User: A glutamine on one helix marks the site on this target, a helix-turn-helix transcriptional regulator from Bacilli.

Target sequence: MSKAFNRLKGLRAEREMTQADMAQLLGMTTATYRRKENGQRSFTLQDVAKAQQVLGIDPQYYFFYKFSNRTVTSDEQPA

Starting nanobody: QVQLQESGGGLVQAGGSLRLSCAASGNTFGIRAMGWYRQAPGKEREFVAAITSRGRTSYADSVKGRFTISRDNAKNTVYLQMNSLKPEDTAVYYCASINLDYWGQGTQVTVSS

Folding the sequences together gives this model.
Amino acid sequence: MSKAFNRLKGLRAEREMTQADMAQLLGMTTATYRRKENGQRSFTLQDVAKAQQVLGIDPQYYFFYKFSNRTVTSDEQPA
Amino acid sequence: QVQLQESGGGLVQAGGSLRLSCAASGNTFGIRAMGWYRQAPGKEREFVAAITSRGRTSYADSVKGRFTISRDNAKNTVYLQMNSLKPEDTAVYYCASINLDYWGQGTQVTVSS
């Protein structure tokens, strides 16, 4: 079980963004973002809302998938 | 302590272009990511575009390919080039410092059919 938000790491690679770029867009320090992305500190609901707003990403795919107690949300990932 | 001043709004026909500017003044220490938001009558404010201090950009899906955000760090100014404007782009456009949550007063953009 990975503590890291690996889908966010993939997003950063795809968009050629550093952790500093992500931190700036989400309104936090680079150190705080790094800890949250690595699962060492929790993202808040405000962080998730900001990410959806500024990055245009699906919160279920990038954040909430880690908390699914059933496969229903996982079944929304066909490929 | 920081003032953000938008300019460049106006009336334009569909298919036309406008360039918005946002000048930051005062104590601009700590400003990093800058962005544009818009609010149409009766709607919630929505994200349009953002740019980080090293120049990485993010756009709302509705404006990708039509709008371009850029910055001139020497002038503490951020620009929004808006091409292929549609009536749905009609809104008050707000400049913001995303990392510090500072906002301008807005500039009206009206796109007629």

How do they meet?

Reply: The nanobody's CDR1 and CDR2 loops meet that glutamine, Gln24, and its framework rests on target Gln53 and Val54. Numbering is sequential along each chain, not an antibody scheme. Every structure and outcome here is a model's prediction rather than a laboratory measurement. Each variant is compared with the template, the best design so far.

User: What does Arg56→Lys/Thr57→Asn do in CDR2?

Reply: Arg56 salt-bridges target Glu16, hydrogen-bonds its backbone and lies against Met17 and Asp21; Thr57 grazes Met17. The variant ranks higher and becomes the template. Lys56 keeps the backbone bond without the salt bridge, while binder Ile98 gains a backbone bond to target Lys50. Neither substitution can be credited alone.

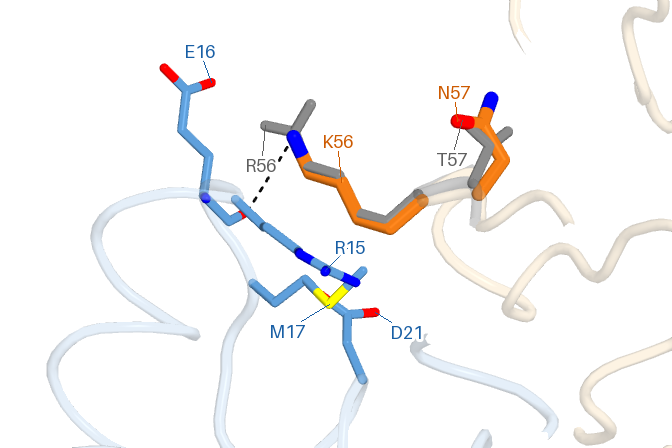
Arg56→Lys/Thr57→Asn near target Glu16, Met17 and Asp21, with old side chains gray, new ones orange and target residues blue. In every panel, a dashed line is a polar contact in that particular model; some don't hold up in repeat predictions, and the text doesn't count them.

User: What about Ile31→Leu/Thr52→Arg?

Reply: Ile31 skims target Gln24, while Thr52 hydrogen-bonds Asp21 and nestles against Gln24 and Leu25. This pair ranks far lower. No reliable pose emerges, perhaps because arginine overfills the threonine's space.

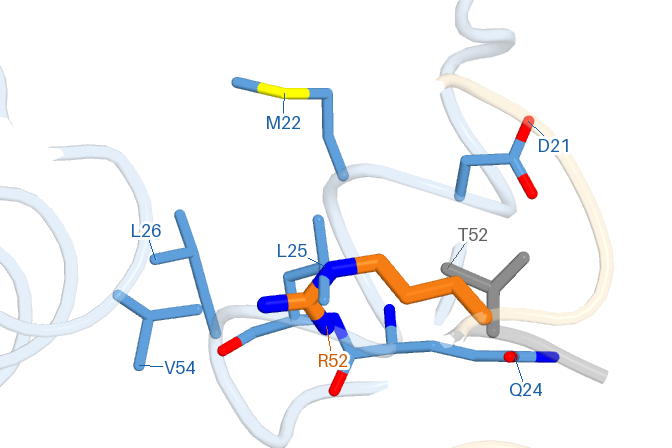
Thr52→Arg overlaid on the template's pose, near target Asp21, Gln24 and Leu25.

User: And Ser53→Phe/Asn99→Asp?

Reply: Ser53 hydrogen-bonds target Gln24 through both backbone and side chain; Asn99, in CDR3, brushes Gly27. A much weaker binder is expected, and its placement is uncertain. Phenylalanine lacks serine's hydroxyl, which may matter.

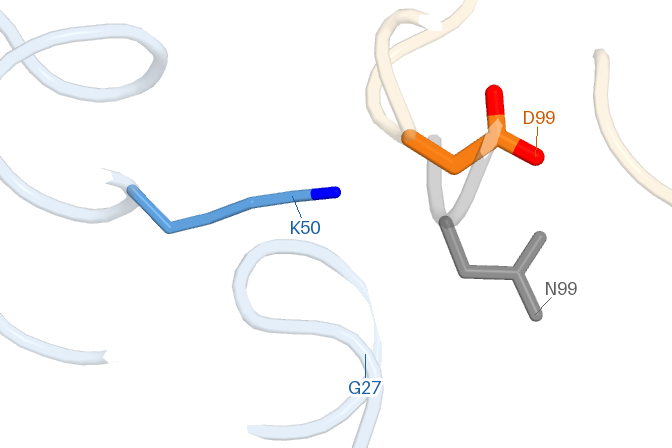
Asn99→Asp near target Gly27 and Lys50.

User: How does Thr52→Asp/Asn57→Phe fare?

Reply: Thr52 bonds to target Asp21, and Asn57 hardly reaches Met17. The change is predicted to be very harmful, leaving no dependable pose. An aspartate facing Asp21 would plausibly be repelled.

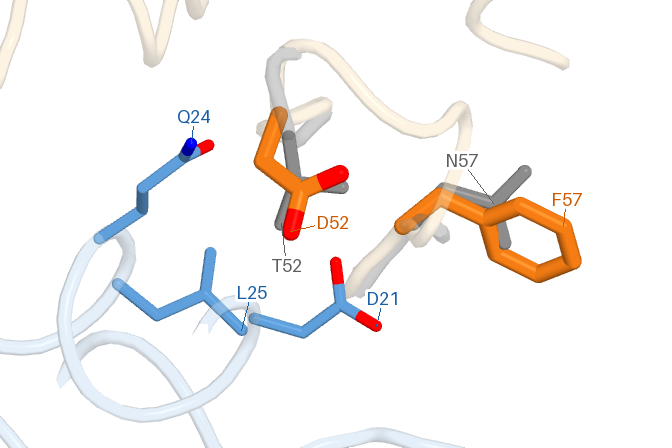
Thr52→Asp/Asn57→Phe overlaid on the template's pose, with target Asp21, Gln24 and Leu25.

User: What happens with Arg32→Tyr/Lys56→Arg?

Reply: Arg32 only grazes target Gln24; Lys56 bonds to the Glu16 backbone and rests on Met17 and Asp21. The variant ranks far lower. Both new residues keep those same contacts, so the drop is unexplained.

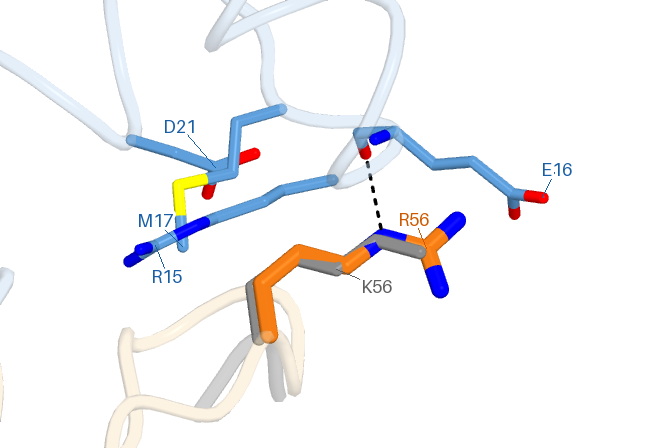
Lys56→Arg beside target Glu16, Met17 and Asp21.

User: And Ser53→Thr/Ser58→Gly?

Reply: Ser53 holds target Gln24, and Ser58 hydrogen-bonds the backbone of target Val54. The prediction is for a far weaker binder. Thr53 preserves the Gln24 bonds, but Gly58 loses the Val54 bond, and binder Lys64 ends up near the like-charged target Arg15. Either of those shifts could contribute.

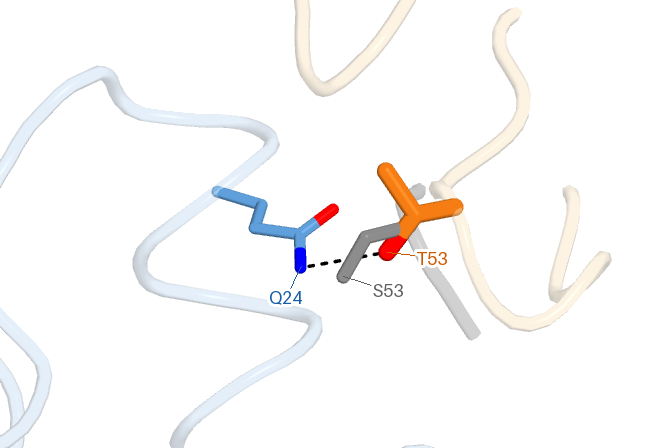
Ser53→Thr beside target Gln24.

User: What of Ala33→Val/Lys56→Arg?

Reply: Ala33 sits against target Gln24, and Lys56 reaches the Glu16 backbone. Together the substitutions are predicted to be very harmful, with no trustworthy pose. Valine may crowd Gln24, though Arg56 is also suspect.

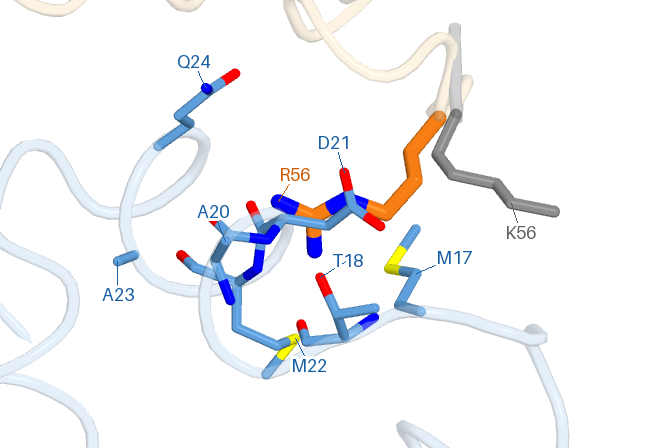
Lys56→Arg overlaid on the template's pose, near target Met17, Thr18 and Asp21.

User: How about Thr52→Tyr/Ile98→Asp?

Reply: Both old residues contact target Leu25, with Thr52 also bonding to Asp21 and Ile98 to Lys50. This variant ranks much lower and has no settled pose. Tyrosine is probably too bulky, and a carboxylate is a poor partner for leucine.

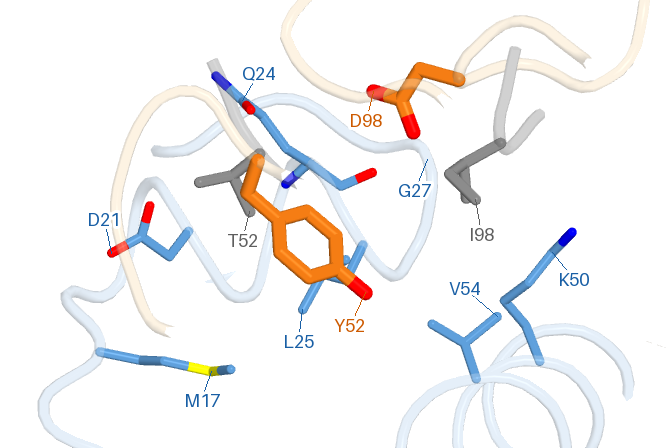
Thr52→Tyr/Ile98→Asp overlaid on the template's pose, near target Asp21, Leu25 and Lys50.

User: And Ile98→Tyr/Leu100→Tyr in CDR3?

Reply: Ile98 leans on target Leu25, while Leu100 just reaches Lys50. Binding is expected to be much weaker. The model cannot place this nanobody reliably; two aromatic rings may not fit here.

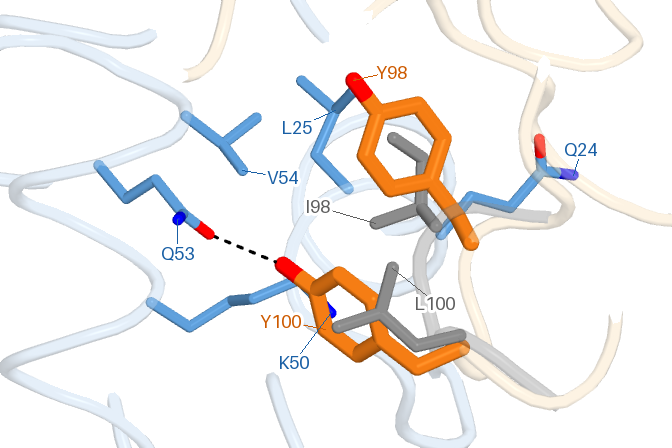
Ile98→Tyr/Leu100→Tyr near target Leu25, Lys50 and Val54.

User: What does Ala33→Val/Ser53→Arg do?

Reply: Ala33 and Ser53 both contact target Gln24. Replacing them is predicted to be very harmful. The pose is uncertain, but enlarging both neighbors could leave the glutamine too little room.

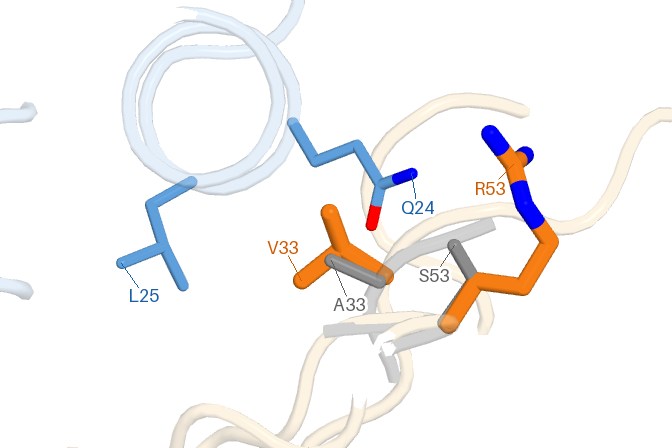
Ala33→Val/Ser53→Arg overlaid on the template's pose, with target Gln24 and Leu25.

User: And Ile31→Arg/Arg54→Ser?

Reply: Ile31 skims target Gln24; Arg54 hydrogen-bonds Thr18 and lies against Asp21. The variant ranks higher, and both substitutions enter the template. Ser54 hydrogen-bonds Asp21 directly, while Arg31 still only grazes Gln24. A short hydroxyl may suit that carboxylate, though polar arginine might also suit the interface edge.

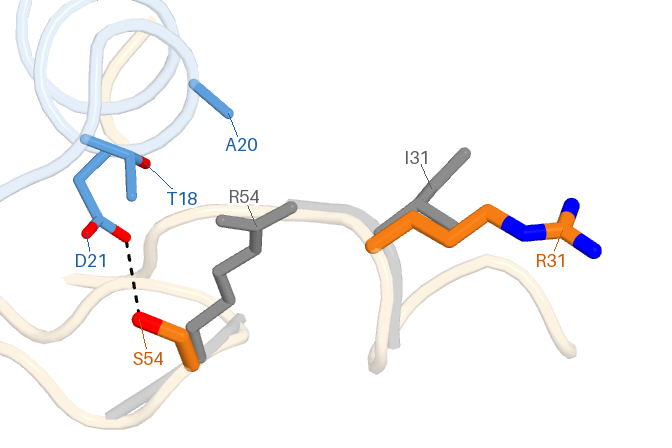
Ile31→Arg/Arg54→Ser near target Thr18, Ala20 and Asp21.

User: What about Ser53→Lys/Lys56→Arg?

Reply: Ser53 bonds to target Gln24, and Lys56 to the Glu16 backbone. A far weaker binder is expected, with no reliable pose. Lysine may be too long to copy serine's bond, but Arg56 again clouds the interpretation.

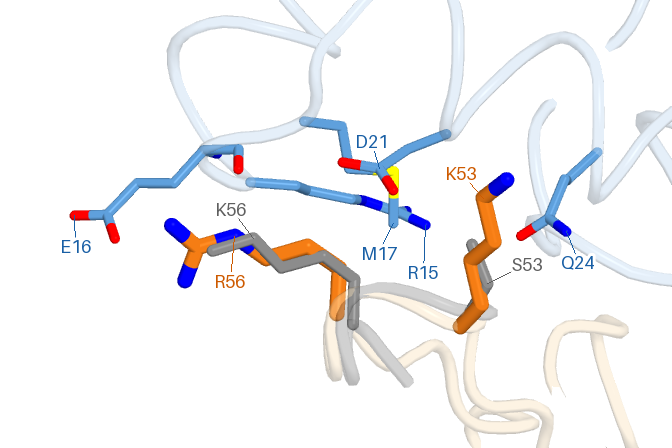
Ser53→Lys/Lys56→Arg near target Glu16, Asp21 and Gln24.

User: How does Ile98→Leu/Asn99→Asp compare?

Reply: Ile98 rests on target Leu25, and Asn99 now on Gly27. The pair is predicted to be harmless, ranking about level, so the template stays. Leu98 shifts to target Val54 and makes a backbone bond to Lys50, while Asp99 has no lasting contact. That tolerance suggests Phe53 was the problem when paired with Asp99 earlier, albeit on another template.

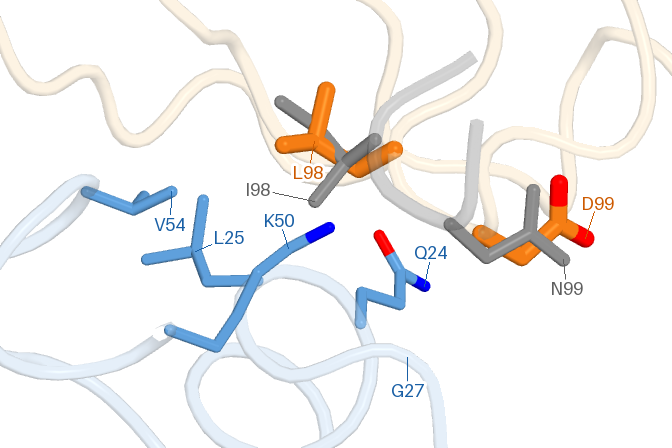
Ile98→Leu/Asn99→Asp near target Leu25, Gly27, Lys50 and Val54.

User: And Arg31→Leu/Lys56→Asn?

Reply: Arg31 brushes target Gln24, while Lys56 stretches across Met17 and Asp21 to Glu16. This one ranks far lower and lacks a dependable pose. Asparagine is shorter and uncharged, probably a poor match for this acidic patch, although Leu31 has also accompanied a large drop before.

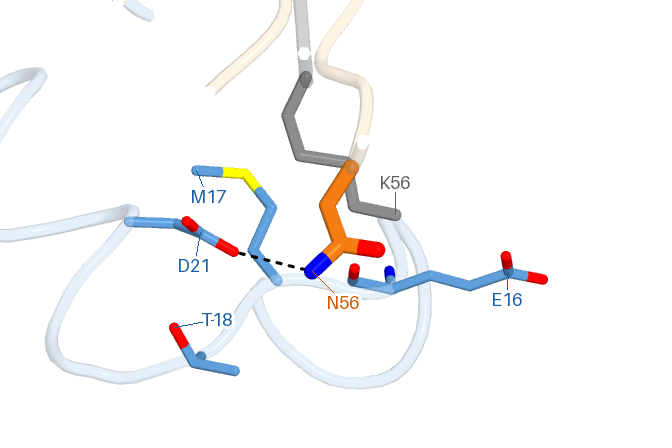
Lys56→Asn near target Glu16, Met17 and Asp21.

User: What happens with Lys56→Arg/Ile98→Met?

Reply: Lys56 bonds to the target's Glu16 backbone, and Ile98 contacts Leu25. The substitutions are predicted to be very harmful, and placement is uncertain. Every return to Arg56 has ranked much lower, hinting that lysine fits better, but each included another substitution.

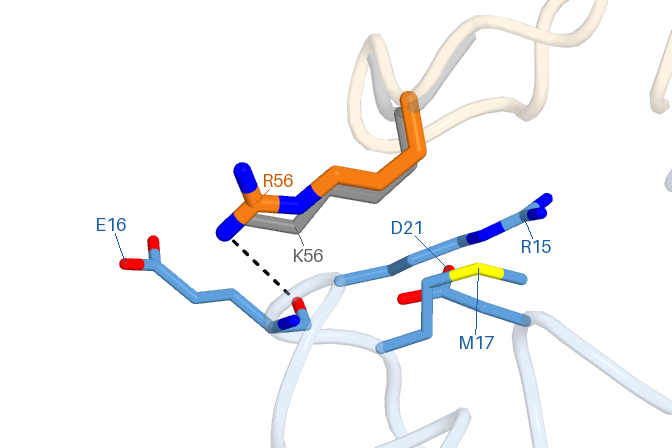
Lys56→Arg beside target Arg15, Glu16, Met17 and Asp21.

User: And Arg32→Asn/Asn99→Thr?

Reply: Arg32 hardly reaches target Gln24, and Asn99 lies against Gly27. The variant is expected to be a stronger binder and becomes the template. Asn32 remains peripheral, but Thr99 presses against Gln24 and hydrogen-bonds its backbone. Binder Ala33 also gains contact with target Leu25, and binder Tyr37 bonds to target Gln53. A snugger fit is the likely reason, though neither substitution is isolated.

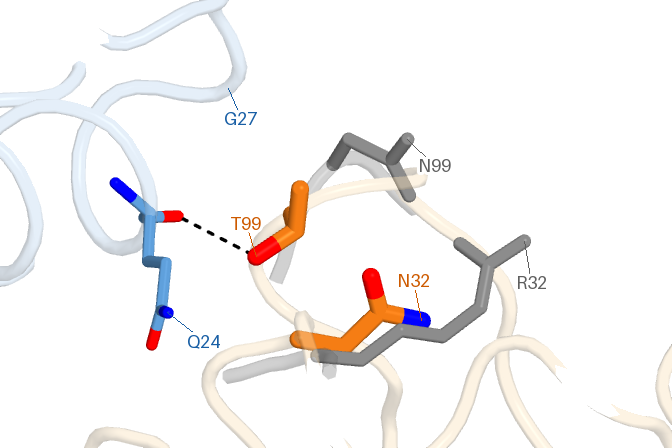
Arg32→Asn/Asn99→Thr near target Gln24 and Gly27.

User: Which design is best overall?

Reply: That last template, carrying Ile31→Arg/Arg32→Asn/Arg54→Ser/Arg56→Lys/Thr57→Asn/Asn99→Thr. It ranks far higher than the start, with a confidently predicted interface.

Final sequence: QVQLQESGGGLVQAGGSLRLSCAASGNTFGRNAMGWYRQAPGKEREFVAAITSSGKNSYADSVKGRFTISRDNAKNTVYLQMNSLKPEDTAVYYCASITLDYWGQGTQVTVSS

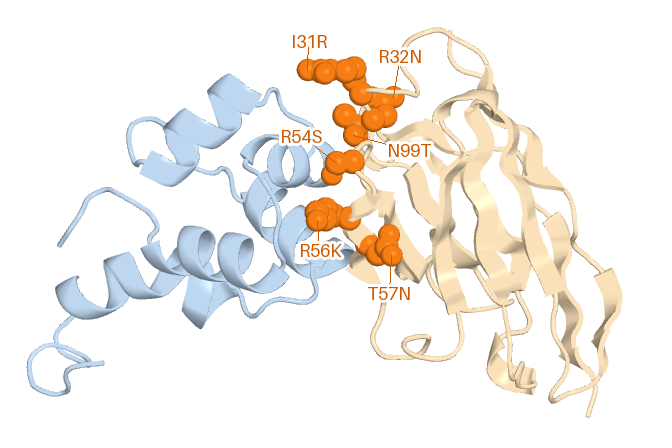
The final complex, target pale blue and binder pale orange, with side chains that differ from the start as orange spheres.

User: What does this target want from a binder?

Reply: The predictions favor small residues around target Gln24: Ala33 for packing, with Ser53 and Thr99 for hydrogen bonds, joined by the backbone of Arg31. Target Asp21 takes short hydroxyls from Thr52 and Ser54, while Lys56 reaches across to Glu16.

On the other side, aliphatic isoleucine or leucine at binder position 98 suits the target's Leu25 and Val54 patch, and binder Asp101 salt-bridges target Lys50. Framework Tyr37 and Phe47 cover target Gln53, and Ser58 bonds to the Val54 backbone.

The predictions disfavor bulk at binder positions 33, 52 and 53, acid at 52, tyrosine or aspartate at 98, leucine at 31, and replacing Lys56 or Ser58. All substitutions came in pairs, so these single-position preferences remain inferences.